Biochemist: The target is a bacterial 3-oxoacyl-(acyl-carrier-protein) reductase, or possibly one domain of it: MIALVTGANRGIGREVARQLAVAGHTVFLTARSTEAAAEAARAAGPDAHPLRLDVTSEADITAVARDLTALDVLVNNAAITYDTWQRATDADLDVVREAAETNLYGPWRLTQALLPLLRASPHPRVVNVSSEVASLASMGGGTPAYTSTKAALNALTRMLAAELGPDRVLVNAVCPGWVATDMGGPGGRPVTEGAASVVWAATLPDDGPTGGFFRDGQPLPW

The starting design is an 85-residue minibinder: SRPLTPEARAQVLGLLALIDAIPSDGPMAKEDAQAVLEFIMMIQFANDDHAELQDALRKLGKAVPDNSPALKARMEDLRKMAEQQ

Predicted starting complex, target first:
Amino acid sequence: MIALVTGANRGIGREVARQLAVAGHTVFLTARSTEAAAEAARAAGPDAHPLRLDVTSEADITAVARDLTALDVLVNNAAITYDTWQRATDADLDVVREAAETNLYGPWRLTQALLPLLRASPHPRVVNVSSEVASLASMGGGTPAYTSTKAALNALTRMLAAELGPDRVLVNAVCPGWVATDMGGPGGRPVTEGAASVVWAATLPDDGPTGGFFRDGQPLPW
Amino acid sequence: SRPLTPEARAQVLGLLALIDAIPSDGPMAKEDAQAVLEFIMMIQFANDDHAELQDALRKLGKAVPDNSPALKARMEDLRKMAEQQ
Repeated sequence: MIALVTGANRGIGREVARQLAVAGHTVFLTARSTEAAAEAARAAGPDAHPLRLDVTSEADITAVARDLTALDVLVNNAAITYDTWQRATDADLDVVREAAETNLYGPWRLTQALLPLLRASPHPRVVNVSSEVASLASMGGGTPAYTSTKAALNALTRMLAAELGPDRVLVNAVCPGWVATDMGGPGGRPVTEGAASVVWAATLPDDGPTGGFFRDGQPLPW
Repeated sequence: SRPLTPEARAQVLGLLALIDAIPSDGPMAKEDAQAVLEFIMMIQFANDDHAELQDALRKLGKAVPDNSPALKARMEDLRKMAEQQ
């Protein structure tokens, strides 16, 4: 299969790209920096191909959609604005708007641009990397920019799954869980486990779920 | 202030170690700041019932992009909480 992974120069996105490449898939590994994409692609192996893509740039999205000849899997992983200093009651809404450009409109615009390629695939998949903090069922206070934009991404996931059912495109949201960083030591689970949750959704069989929210192959409440 | 659970203490110490590994001779790189803020968010989520920890983490998150004396002061606040038993 041919996959595109956004925000793939580090963390979950890099490991998702690596696992897909090791499994024998062709992977387009994206980052906002050409240098960062190239470095991460070398580490992921010969089936990982670097691309520069800023999901907030219509020009970058247009170029990627023009340059790809086929696509089976889109992994929308790029995210920003873990606004740990904010509360909903006094949030700077410019921060919320900025977060929406990457966390919501980026995946939305990119998915729209790549739809012709996904529709031509025999096994099309869209995976939106979200977070359990954005579950309406269990949502608490804090991080309003991150949380509200991921909740909206969850809503988008459901709408796309319903509309693309006739095209046999599986569209799911995945929480990778909390993942330890490379830099300072463990604070959560290994990045390999978080990425495996995303890879599971990316490699579902044709009769697999669509329009769901998952962690480690298990449903999460919306 | 209430003592941290052993798990929360380990989380706080891991966060401080992450920040200490980042170069301190200028503004923090965006990717580093993102990793630190994501780690803070995880600790906030895991410890939603610890008001003093929540406040300390919120203040730290506000200071992260500057990599300034305020950041080091906020780190010291958290270090003192982690050292309490």

What is the site like?

Structural biologist: It is mostly loops, carrying target residues Y82, T84, W85, W178 and M183, while helices supply E132, V133 and Y146. All structures and effects on binding here are a prediction model's presumably reasonable guesses, not measurements.

Biochemist: The first trial is M41->D, in the binder's second helix. How does it fare?

Structural biologist: It ranks far lower than the start. M41 rests against target Y82, T143 and Y146, whereas the aspartate variant cannot be placed reliably. A short, charged side chain probably suits those aromatic surroundings poorly.

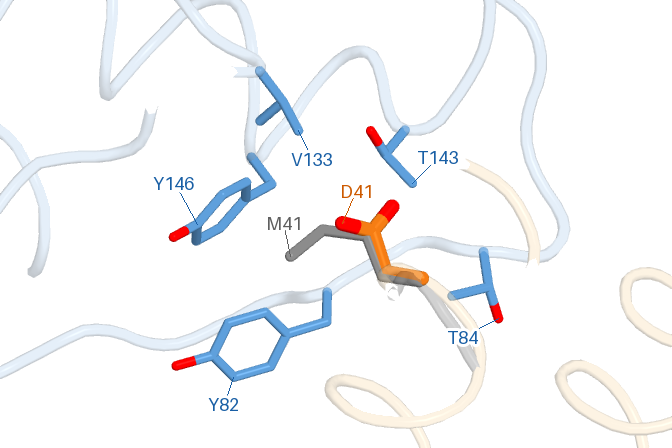
M41->D overlaid on the earlier pose near target Y82, T143 and Y146, with the old side chain gray, the new orange and target residues blue. Throughout, dashed lines are the polar contacts of just the one model drawn; the text goes by what most predictions agree on, which may be fewer bonds.

Biochemist: And Q34->T, in the same helix?

Structural biologist: That is predicted to impair binding greatly. Q34 hydrogen-bonds to the target's A79 backbone and touches Y82; with threonine, no dependable pose emerges. Threonine may be too short to reach.

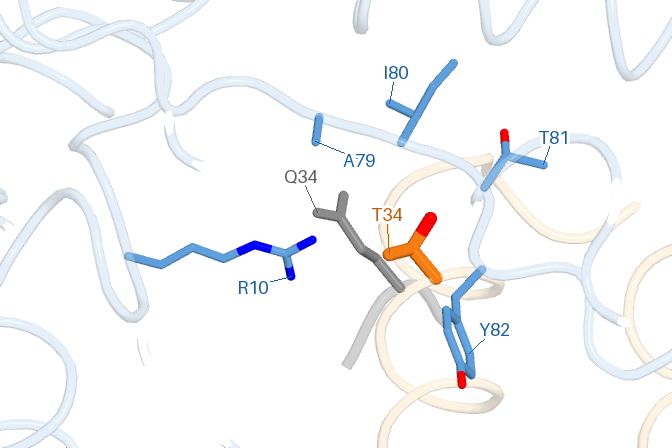
Q34->T beside target A79 and Y82.

Biochemist: What does K30->E do?

Structural biologist: It ranks higher and becomes the running best. K30, in the second helix, sits near the target's similarly charged R32. Glutamate replaces that likely repulsion with a salt bridge.

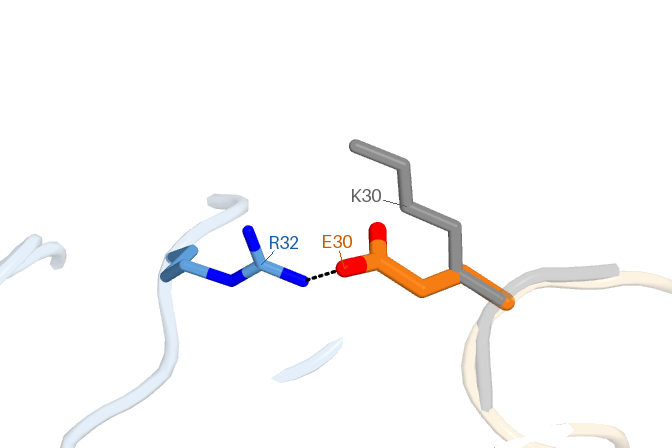
K30->E with target R32.

Biochemist: What about P65->K, in the third helix?

Structural biologist: This is predicted to improve binding, and it is carried forward. Proline has no steady target contact, while lysine lies against target W85. Removing a proline may also steady the helix. The gain comes even though binder E30 loses its salt bridge.

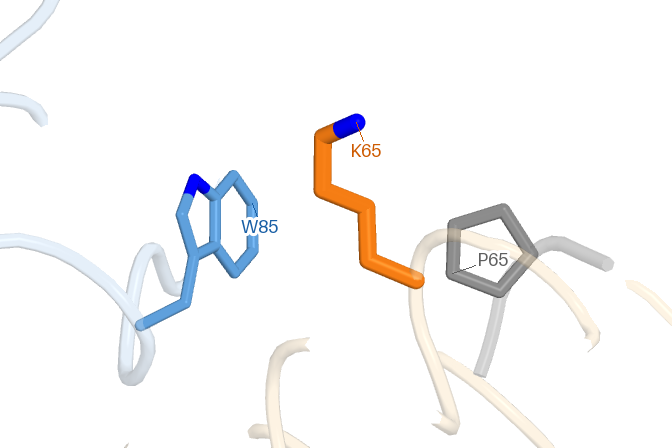
P65->K with target W85.

Biochemist: How does Q44->T compare, back in the second helix?

Structural biologist: It ranks far below the running best. Q44 packs against target T84 and hydrogen-bonds to its backbone. Threonine keeps no stable contact, probably for lack of reach, and a new contact between binder M41 and T84 does not compensate.

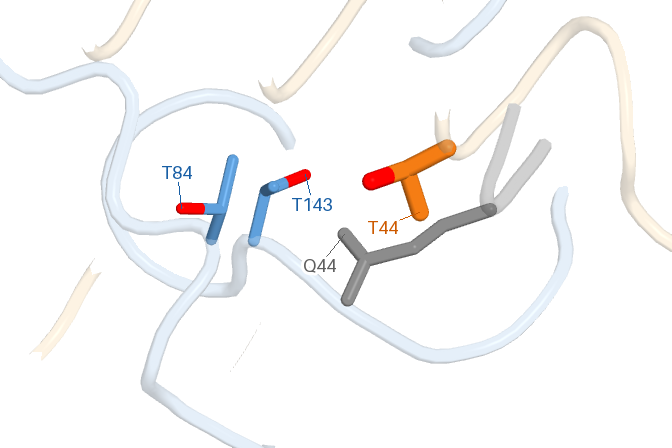
Q44->T near target T84 and T143.

Biochemist: What happens with F39->V + D48->Q?

Structural biologist: The pair ranks higher, so both join the running best. F39, in the second helix, contacts target W178, G185 and P186, while valine keeps only P186. In a binder loop, position 48 goes from no steady contact to grazing target S138, M139 and G140. These contacts don't readily explain the gain, and neither substitution can be credited alone.

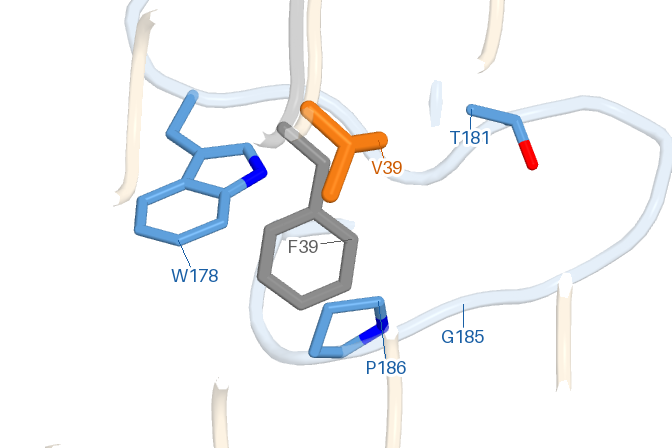
F39->V near target W178, G185 and P186.

Biochemist: And R58->Y, in the third helix?

Structural biologist: It is predicted to impair binding. Tyrosine keeps the contacts with target W85 and R87, adds Q86 and removes a like charge near R87, which now pairs with binder D55. However, binder Q44 loses its hydrogen bond to the target backbone, which may outweigh those gains.

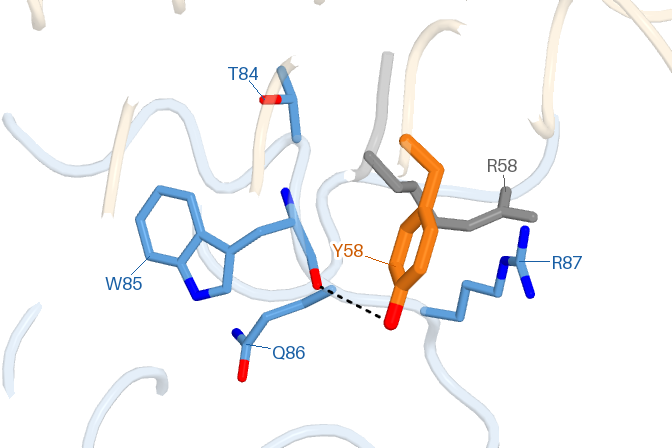
R58->Y beside target W85, Q86 and R87.

Biochemist: What comes of F45->Y, in the second helix?

Structural biologist: The ranking is about the same, so F45 stays. Both rings lie against target E132 and V133. Tyrosine adds a hydrogen bond to target S138, perhaps only repaying the cost of taking its hydroxyl out of water.

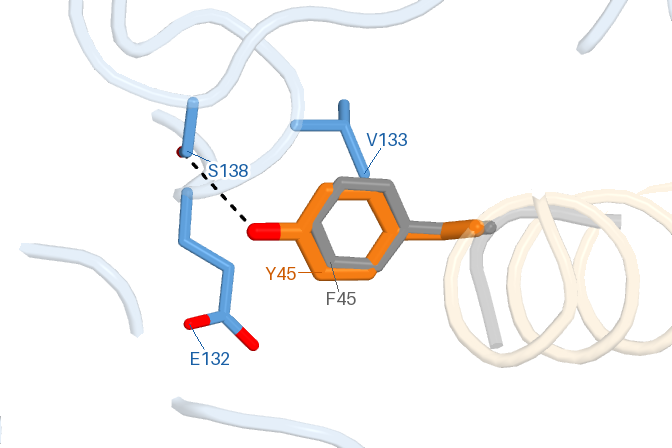
F45->Y with target E132, V133 and S138.

Biochemist: How about L18->A + Q44->I?

Structural biologist: Together they rank lower. In the first helix, alanine still touches target M183, as leucine does. Isoleucine stays against target T84, but its side chain cannot hydrogen-bond, and binder V39 loses target P186. The missing hydrogen bond is a plausible cause, though this trial doesn't separate the substitutions.

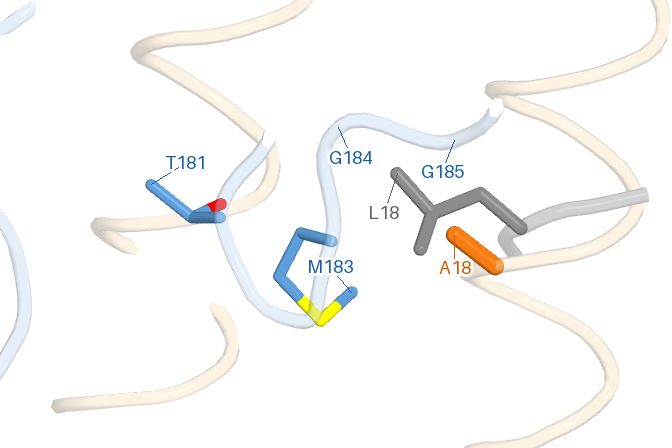
L18->A near target T181 and M183.

Biochemist: And I40->R, in the second helix?

Structural biologist: Binding is predicted to be severely impaired. I40 sits against target T84, and the arginine variant finds no convincing placement. There may be no room for a long, charged side chain.

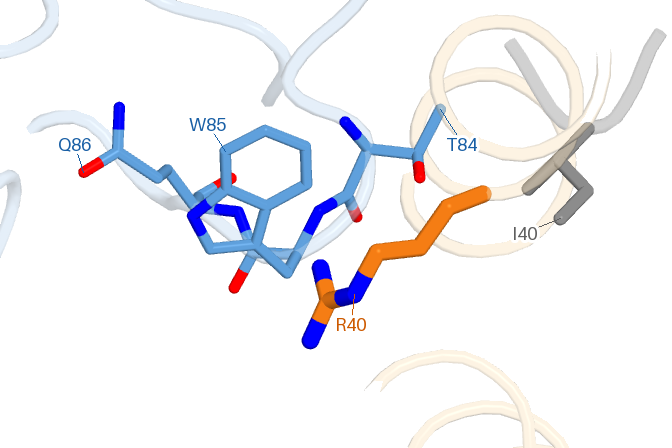
I40->R overlaid on the earlier pose, near target T84, W85 and Q86.

Biochemist: What does G61->I do, in the third helix?

Structural biologist: It ranks far lower. Glycine just brushes target T84 and W85, and with isoleucine the binder's position becomes uncertain. The helix probably passes too close to that loop to accept the bulk.

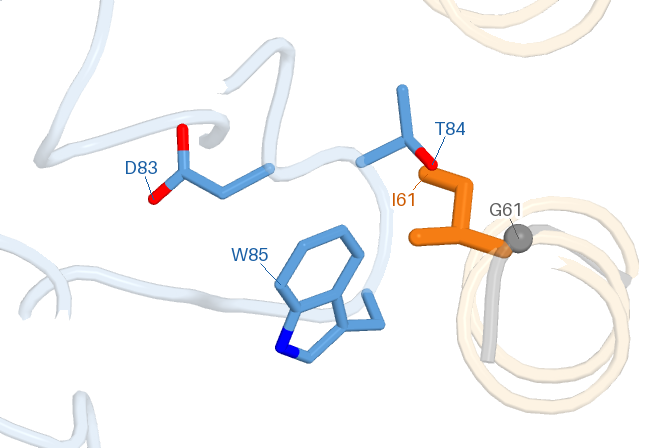
G61->I overlaid on the earlier pose, near target D83, T84 and W85.

Biochemist: And next door, K62->D?

Structural biologist: Predicted binding is essentially unchanged, and K62 is retained. Either residue touches target W85, suggesting that the sign of the charge matters little here.

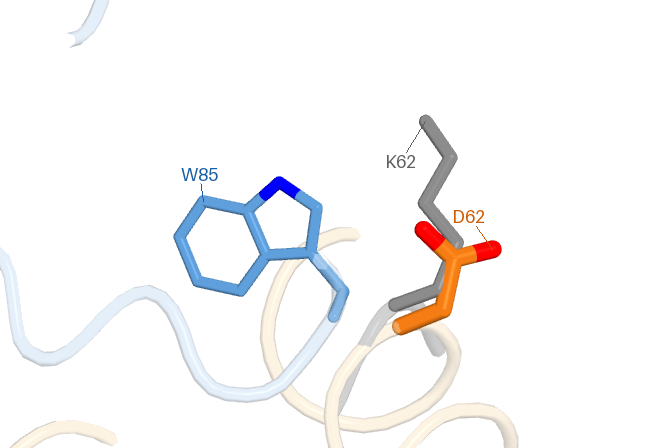
K62->D with target W85.

Biochemist: How does M42->I + F45->I fare, in the second helix?

Structural biologist: This pair ranks far lower. Position 42 still meets target W178, while position 45 keeps target V133 but trades E132 for W178. Binder M41 also gains W178, and binder Q11 shifts from W178 to P186. Losing the ring or putting beta-branched residues in a helix could be responsible, but neither substitution is isolated.

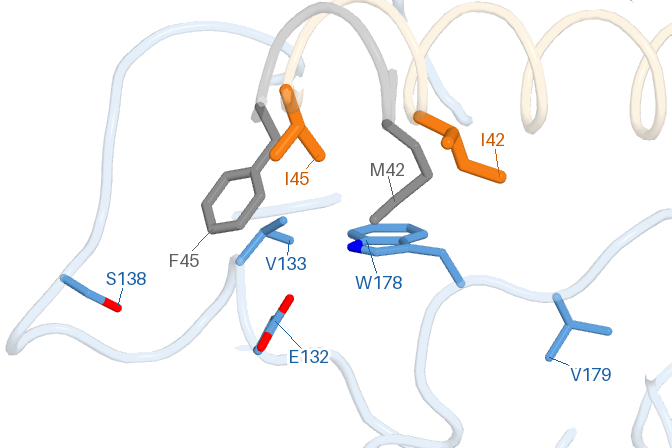
M42->I + F45->I near target E132, V133 and W178.

Biochemist: What about M42->E alone?

Structural biologist: It ranks about level with the running best, which keeps M42. Glutamate leans on target W178 as methionine does, presumably through its methylene groups.

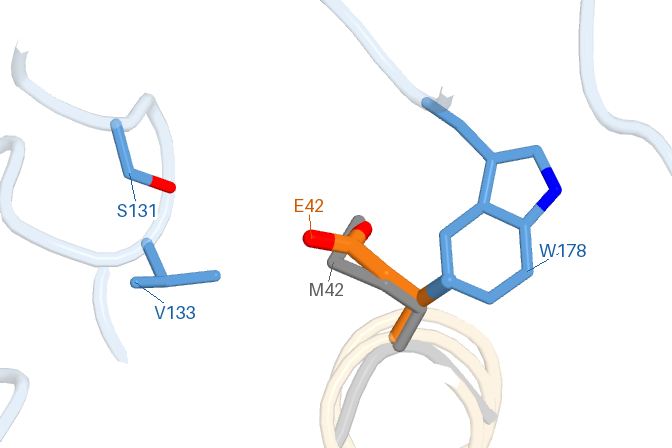
M42->E beside target V133 and W178.

Biochemist: And K65->D?

Structural biologist: The ranking hardly moves, so K65 remains. Aspartate also contacts target W85. The earlier gain here therefore probably reflects removing proline or making that contact, more than adding positive charge.

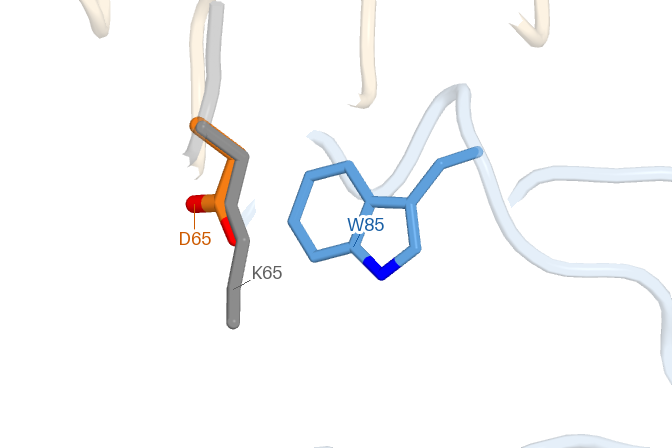
K65->D with target W85.

Biochemist: What happens with F45->H?

Structural biologist: It is predicted to leave binding much the same, and F45 stays. Histidine keeps target V133, loses E132 and hydrogen-bonds to T143. Taken with tyrosine, this suggests that various flat rings fit.

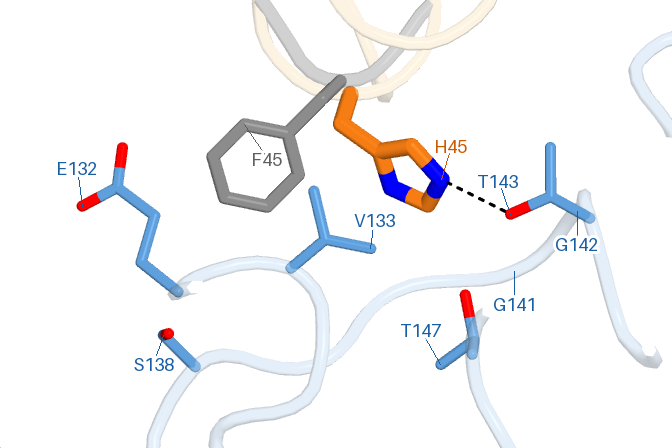
F45->H near target E132, V133 and T143.

Biochemist: Which design ranks highest overall?

Structural biologist: The one carrying K30->E + F39->V + D48->Q + P65->K, which ranks far above the start and has a confidently predicted interface: SRPLTPEARAQVLGLLALIDAIPSDGPMAEEDAQAVLEVIMMIQFANQDHAELQDALRKLGKAVKDNSPALKARMEDLRKMAEQQ

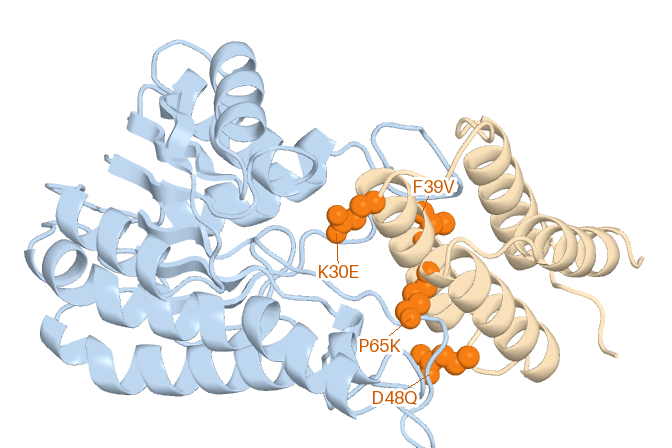
The whole final complex, with the target pale blue, the binder pale orange and side chains that differ from the start as orange spheres.

Biochemist: So what does this target want from a binder?

Structural biologist: The predictions favor an interface carried by the binder's second helix: nonpolar M41 against target Y82 and Y146, I40 against target T84, and Q44 reaching that threonine's backbone. Binder position 45 suits a flat ring beside target V133. Glutamine is preferred to threonine at binder position 34, although its starting contacts are not seen in the final complex.

Along the target's W85, they favor a tiny residue at binder position 61 and arginine over tyrosine at 58, while 62 and 65 accept either charge. They also favor V39 with Q48, and glutamate over lysine at 30, though its salt bridge does not persist.

They disfavor aspartate at 41, arginine at 40, bulk at 61, proline at 65 and paired isoleucines at 42 and 45. Extra hydrogen bonds from position 45 bring no clear predicted gain, whereas every variant that loses the one from Q44 ranks lower.